Client: The target is a DUF1579 domain-containing protein from Micrococcales.
Target sequence: MSVVDHLSPMRGQWHGTNRLRLMPTDDYQASTATAAIAVTAVRFVSIAYTWSDGDAPQDGLILVGGDADSASGVWQDSWHTGPTWMTFSGGIGQDDVLRLTGSYPAESGPDWGWHIHIRPQDATITMHNLVPGQEPYQVVELALESVG
Starting antibody Fv, numbered sequentially along each chain: VH: DVQLQESGPSLVKPSQTLSLTCSVTGDSYSSYKWSWIRKFPGNRLEYMGYVSFFIGTEYNPSLKSRISITRDTSKNQYYLDLNSVTTEDTATYYCANKYLDYWGQGTLVTVSA VL: DIVLTQSPATLSVTPGNSVSLSCRASQSVEDRFHWYQQKSHESPRLLIKYASKSASGIPSRFRGRGRGTRFRLSINSVETEDFGMYFCQQDLEFPPTFGGGTKLEIK

Consultant: All structures and binding effects here are model predictions, so experiments might show something different.

Client: How does H:I55V + L:Y50D look for binding?

Consultant: Poor; predicted binding deteriorates sharply. In the starting antibody, H:Ile55 nestles among the target's Trp75, Thr81, Met86, Tyr104 and Trp114, while L:Tyr50 rests on Pro57. (Residues without a prefix are the target's.) The mutant has no reliable pose. Valine may underfill that largely hydrophobic pocket, or the new aspartate may repel nearby Asp55; the two cannot be separated.

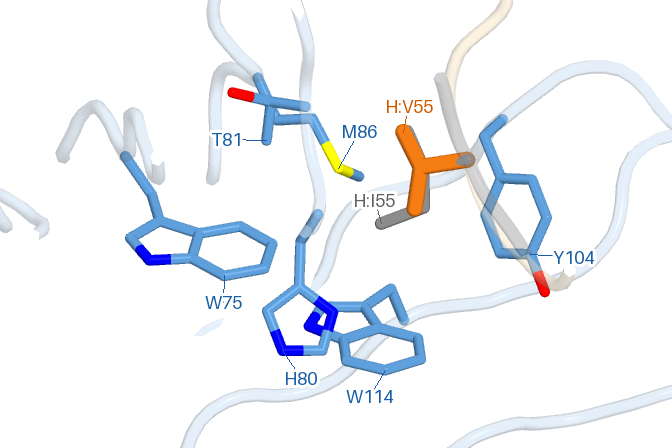
H:I55V near Trp75, Met86, Tyr104 and Trp114, with the old side chain gray, the new one orange and target residues blue. Each close-up shows one of several predicted models, with close polar atoms joined by dashes; the text follows the consensus of the predictions, so the two can differ.

Client: True or false: with L:R32Y + L:Y50W, the antibody no longer binds as well as the working design, our best so far.

Consultant: False; it is predicted to bind about as well. Either residue at L:32 only grazes Pro57. L:Trp50 keeps the tyrosine's Pro57 contact, adds packing on Asp55 and Ala56, and hydrogen-bonds to Asp55, yet these additions bring no clear gain.

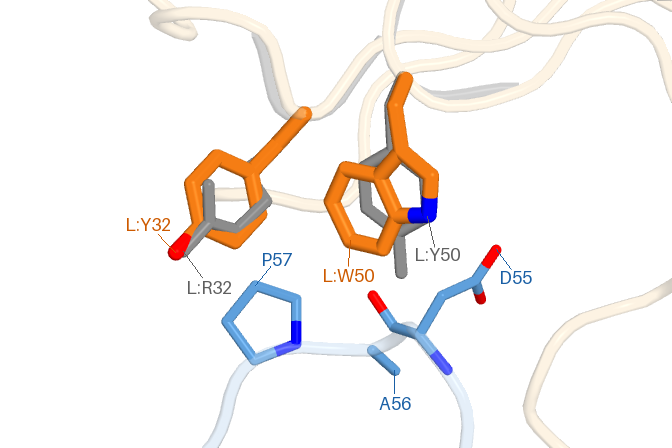
L:Y50W and L:R32Y with Asp55, Ala56 and Pro57.

Client: Is H:S30D + H:K33R + H:Y50K + H:F54P an improvement or a regression?

Consultant: Neither; it is modelled on par, in a shifted pose. H:Lys33 packed on Trp79 and hydrogen-bonded to its backbone; arginine keeps the packing but trades the bond for a salt bridge with Asp53. H:Phe54 covered Leu22, Trp114, Asn129 and Val139, whereas proline meets Trp75, His80, Tyr104 and Trp114. H:Asp30 and H:Lys50 make no lasting contact. Gains and losses seem to cancel.

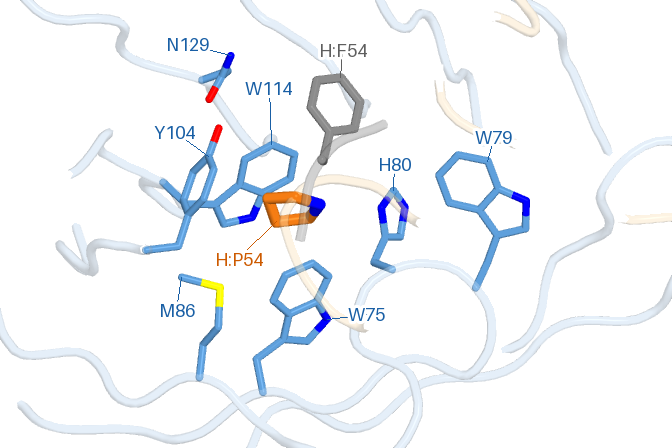
H:F54P among Trp75, His80, Tyr104, Trp114 and Asn129.

Client: Is the H:K33D mutant going to bind worse?

Consultant: Yes, worse, by prediction. Aspartate loses both of lysine's contacts with Trp79 and gains none. Its negative charge is probably also unwelcome near Asp53.

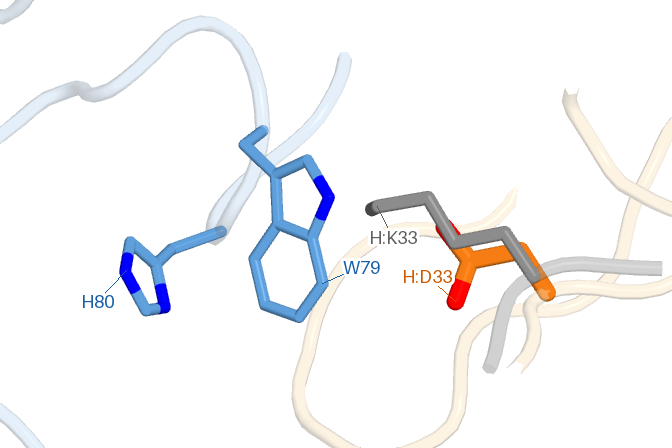
H:K33D beside Trp79 and His80.

Client: Say whether H:Y99W hurts or helps.

Consultant: It hurts predicted binding badly, leaving no dependable pose. H:Tyr99, in CDR-H3, hydrogen-bonds to Asp53 and Gln58 and packs against Asp53 and Ala56. The bulkier tryptophan presumably cannot reproduce those polar contacts.

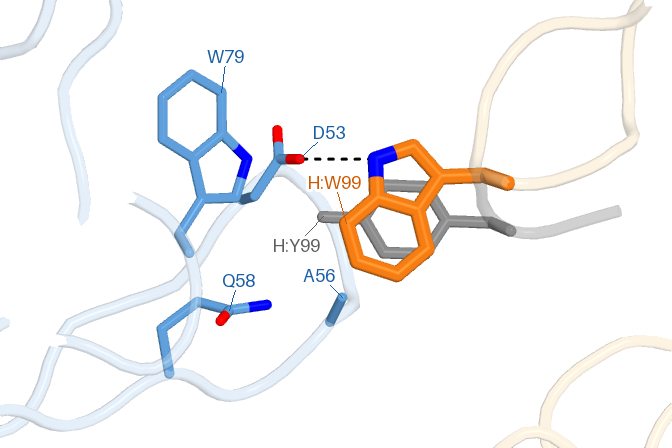
H:Y99W with Asp53, Ala56, Gln58 and Trp79.

Client: Pick the word for H:Y32R: stronger or weaker?

Consultant: Neither; computed binding is about equal. In CDR-H1, arginine preserves the tyrosine's packing on Leu22 and adds a salt bridge to Asp26. Such a bridge may only repay the cost of stripping water from the charges.

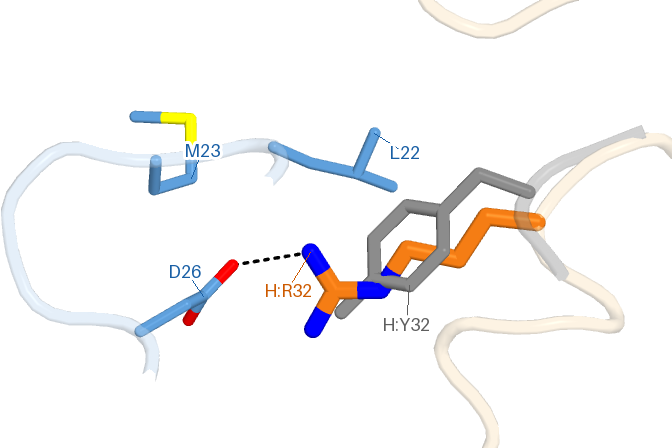
H:Y32R near Leu22, Met23 and Asp26.

Client: How does H:I55F + H:E58D look?

Consultant: Promising: predicted binding improves, and this becomes the working design. In CDR-H2, H:Phe55 keeps all of isoleucine's partners and adds His80, while H:Asp58 lies against Pro83 as glutamate did. A larger ring plausibly suits this aromatic pocket, though neither substitution appears alone to settle the credit.

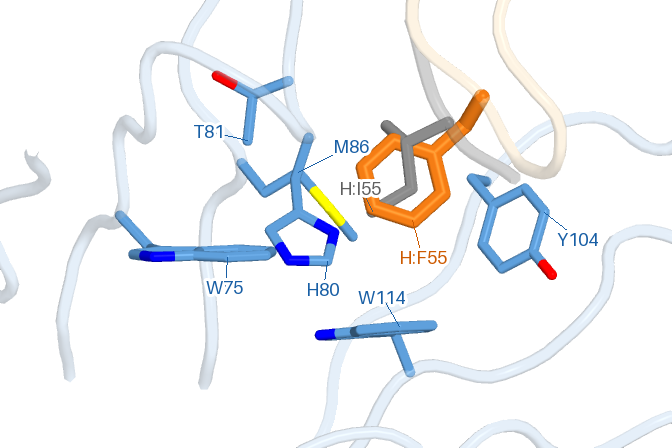
H:I55F among Trp75, His80, Thr81, Met86, Tyr104 and Trp114.

Client: True or false: H:Y32G + H:G56R binds less well than the working design.

Consultant: True, according to the prediction. Glycine at H:32 gives up most of the tyrosine's packing on Leu22 and Trp79. H:Gly56 lay lightly along His80, Thr81 and Gly82; arginine just brushes Thr81 and Pro83. The pose shifts, and H:Lys33 lets go of Trp79. Either substitution could be responsible.

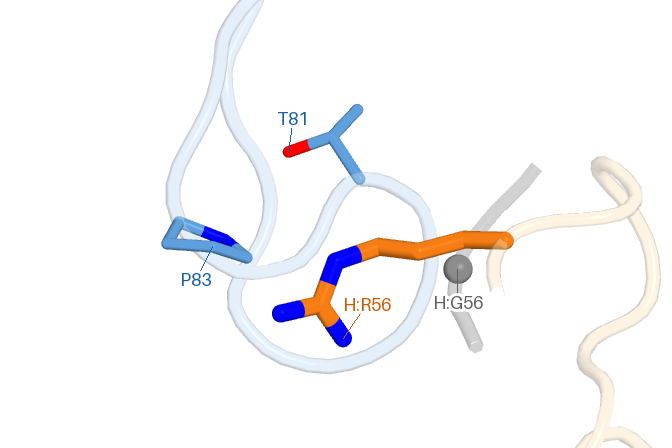
H:G56R near Thr81 and Pro83, with the old binder laid onto the new pose.

Client: Is H:S52T + L:K49R an improvement or a regression?

Consultant: Neither; expected binding is comparable. The framework residue L:49 forms a salt bridge with Asp55 as either lysine or arginine. H:Thr52 loses serine's faint contact with His80. Elsewhere, H:Lys33 releases Trp79, and H:Phe55 exchanges Trp75 for Ala106 and Glu107.

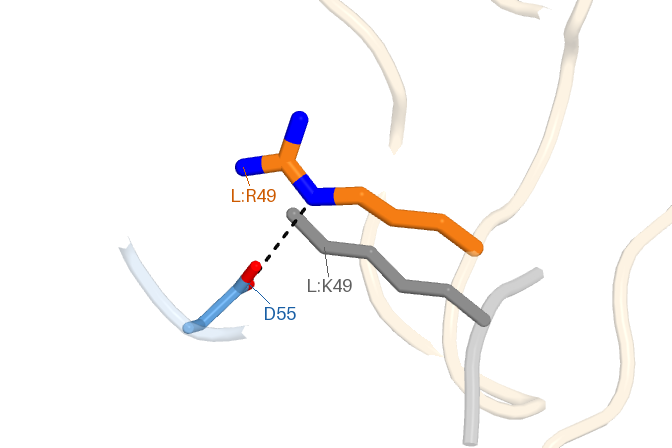
L:K49R beside Asp55.

Client: Will H:K98R + L:L92V bind worse?

Consultant: No, about equally in the model. H:Lys98 only skims Gln58, Ser78 and Trp79, while arginine settles against Trp79, without evident benefit. Neither residue at L:92 engages the target consistently.

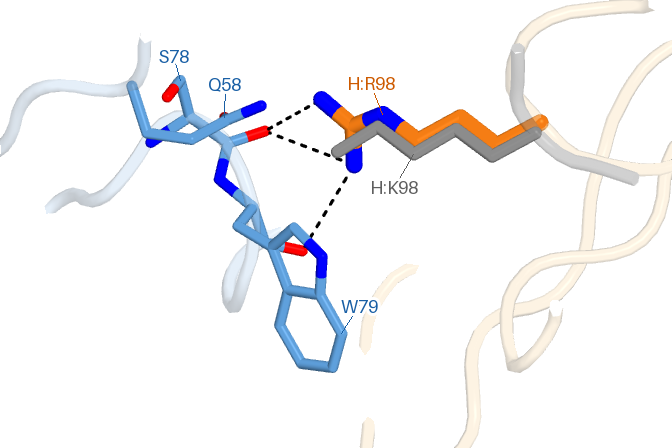
H:K98R with Gln58, Ser78 and Trp79.

Client: Does H:F54V hurt or help?

Consultant: It hurts predicted binding. Valine retains Leu22 and Trp114 and picks up Tyr104, but no longer reaches Asn129 or Val139. In this pose, the smaller side chain probably leaves the phenylalanine's patch partly uncovered.

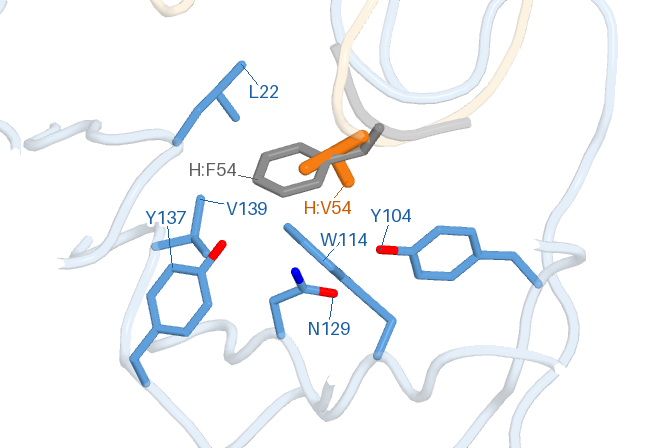
H:F54V among Leu22, Tyr104, Trp114, Asn129 and Val139.

Client: And H:Y99L: stronger or weaker?

Consultant: Much weaker, the model predicts, with no trustworthy pose. Leucine's side chain cannot replace the hydrogen bonds to Asp53 and Gln58, which suggests that hydrophobic packing alone is insufficient here.

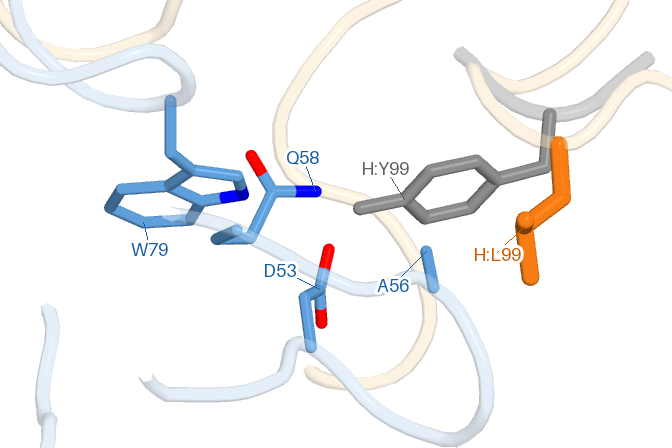
H:Y99L with Asp53, Ala56, Gln58 and Trp79.

Client: How does H:S52T look by itself?

Consultant: Unremarkable, with predicted binding essentially unchanged. Threonine grazes Trp79 where serine grazed His80. H:Lys33 again loses Trp79, and H:Phe54 loses Asn129, but H:Phe55 gains Ala106, Glu107 and Trp112, perhaps compensating.

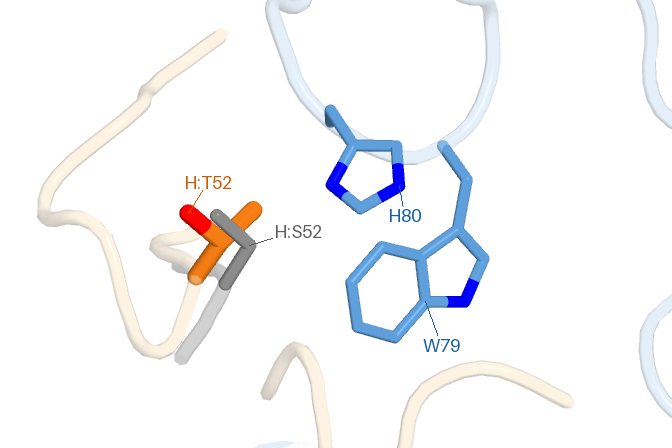
H:S52T beside Trp79 and His80.

Client: True or false: H:K33N + H:F54P + H:K98R + L:E30G binds less well than the working design.

Consultant: False; it is predicted to bind better, and all four substitutions carry forward. H:Asn33 keeps lysine's packing on Trp79, though not its hydrogen bond. H:Pro54 leaves the phenylalanine's Leu22, Asn129 and Val139 contacts and sits against His80, Tyr104 and Trp114. H:Arg98 turns a marginal contact into a hydrogen bond with the Ser78 backbone, while L:30 stays uninvolved.

The pose shifts, with H:Ser52 now bonding to the Trp79 backbone. Proline may help shape CDR-H2 for this arrangement, but H:F54P and H:K98R each appeared earlier in neutral mutants, so no single substitution earns the credit.

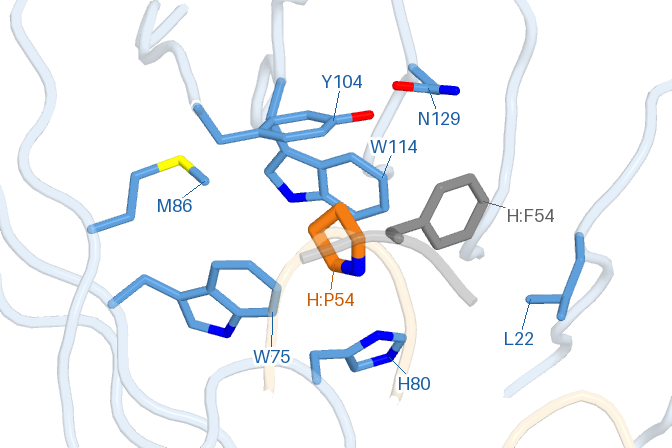
H:F54P among Leu22, His80, Tyr104, Trp114 and Asn129.

Client: Is H:G56Q an improvement or a regression?

Consultant: A large predicted regression. H:Gly56 makes a backbone-to-backbone hydrogen bond with His80, which glutamine replaces with packing on Thr81. The bonds from H:Ser52 to Trp79 and from the H:Phe53 backbone to His80 vanish too. This close fit probably depends on glycine's small size or unusual backbone angles, consistent with the earlier setback involving arginine.

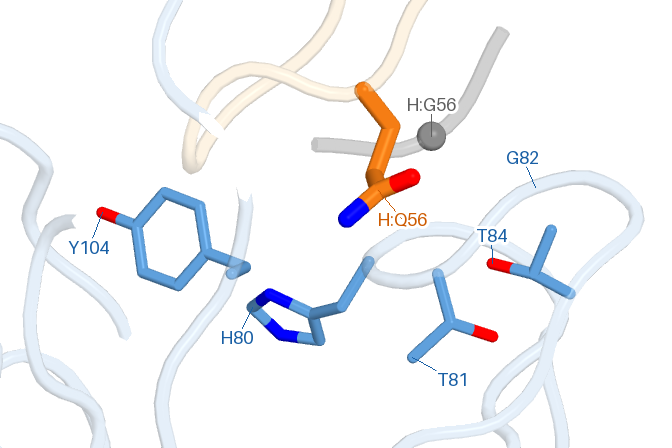
H:G56Q near His80, Thr81 and Gly82.

Client: Is H:Y99N going to bind worse?

Consultant: No, better by prediction, so it is kept. Tyrosine hydrogen-bonded to Asp53, Gln58 and Trp79 and packed on Asp53 and Ala56. Asparagine concentrates on Asp53, bonding to both its side chain and backbone, and L:Tyr50 gains packing on Asp55. Taken with tryptophan and leucine, this suggests that well-placed hydrogen bonds matter more here than a ring.

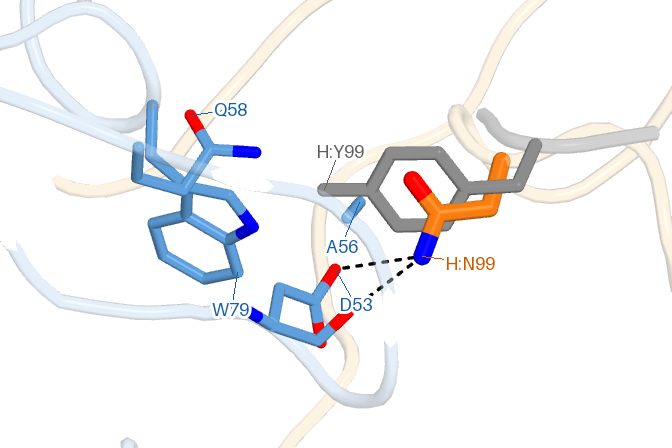
H:Y99N with Asp53, Ala56, Gln58 and Trp79.

Client: Which design is best overall?

Consultant: That last mutant, predicted to bind far better than the start, with a confidently modelled interface. It carries H:K33N + H:F54P + H:I55F + H:E58D + H:K98R + H:Y99N + L:E30G.
Final sequences: VH: DVQLQESGPSLVKPSQTLSLTCSVTGDSYSSYNWSWIRKFPGNRLEYMGYVSFPFGTDYNPSLKSRISITRDTSKNQYYLDLNSVTTEDTATYYCANRNLDYWGQGTLVTVSA VL: DIVLTQSPATLSVTPGNSVSLSCRASQSVGDRFHWYQQKSHESPRLLIKYASKSASGIPSRFRGRGRGTRFRLSINSVETEDFGMYFCQQDLEFPPTFGGGTKLEIK

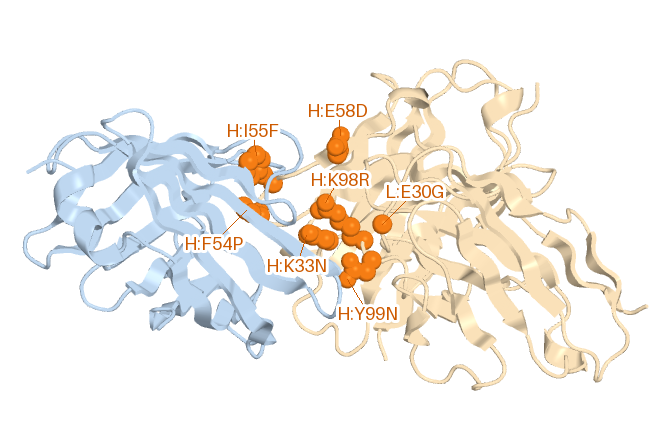
The final complex, with the target pale blue, the binder pale orange and side chains that differ from the start as orange spheres.

Client: What does this target want from a binder?

Consultant: The predictions favor a CDR-H2 that covers its hydrophobic surface. H:Phe55 lies on Thr81, Thr84, Met86 and Tyr104, H:Pro54 meets His80, Tyr104 and Trp114, and H:Phe53 takes over the Leu22, Trp114, Asn129 and Val139 patch once held by H:Phe54.

They also favor hydrogen bonds to the backbone from Ser78 to His80, supplied by H:Asn33, H:Ser52, H:Gly56 and H:Arg98. Asp53 suits a compact polar partner at H:99, and Asp55 pairs with a positive residue at L:49, beside an aromatic at L:50.

They disfavor replacing H:Gly56, tryptophan or leucine at H:99, aspartate at H:33 and valine at H:54. Extra contacts from H:32 or L:50 bring no clear predicted gain.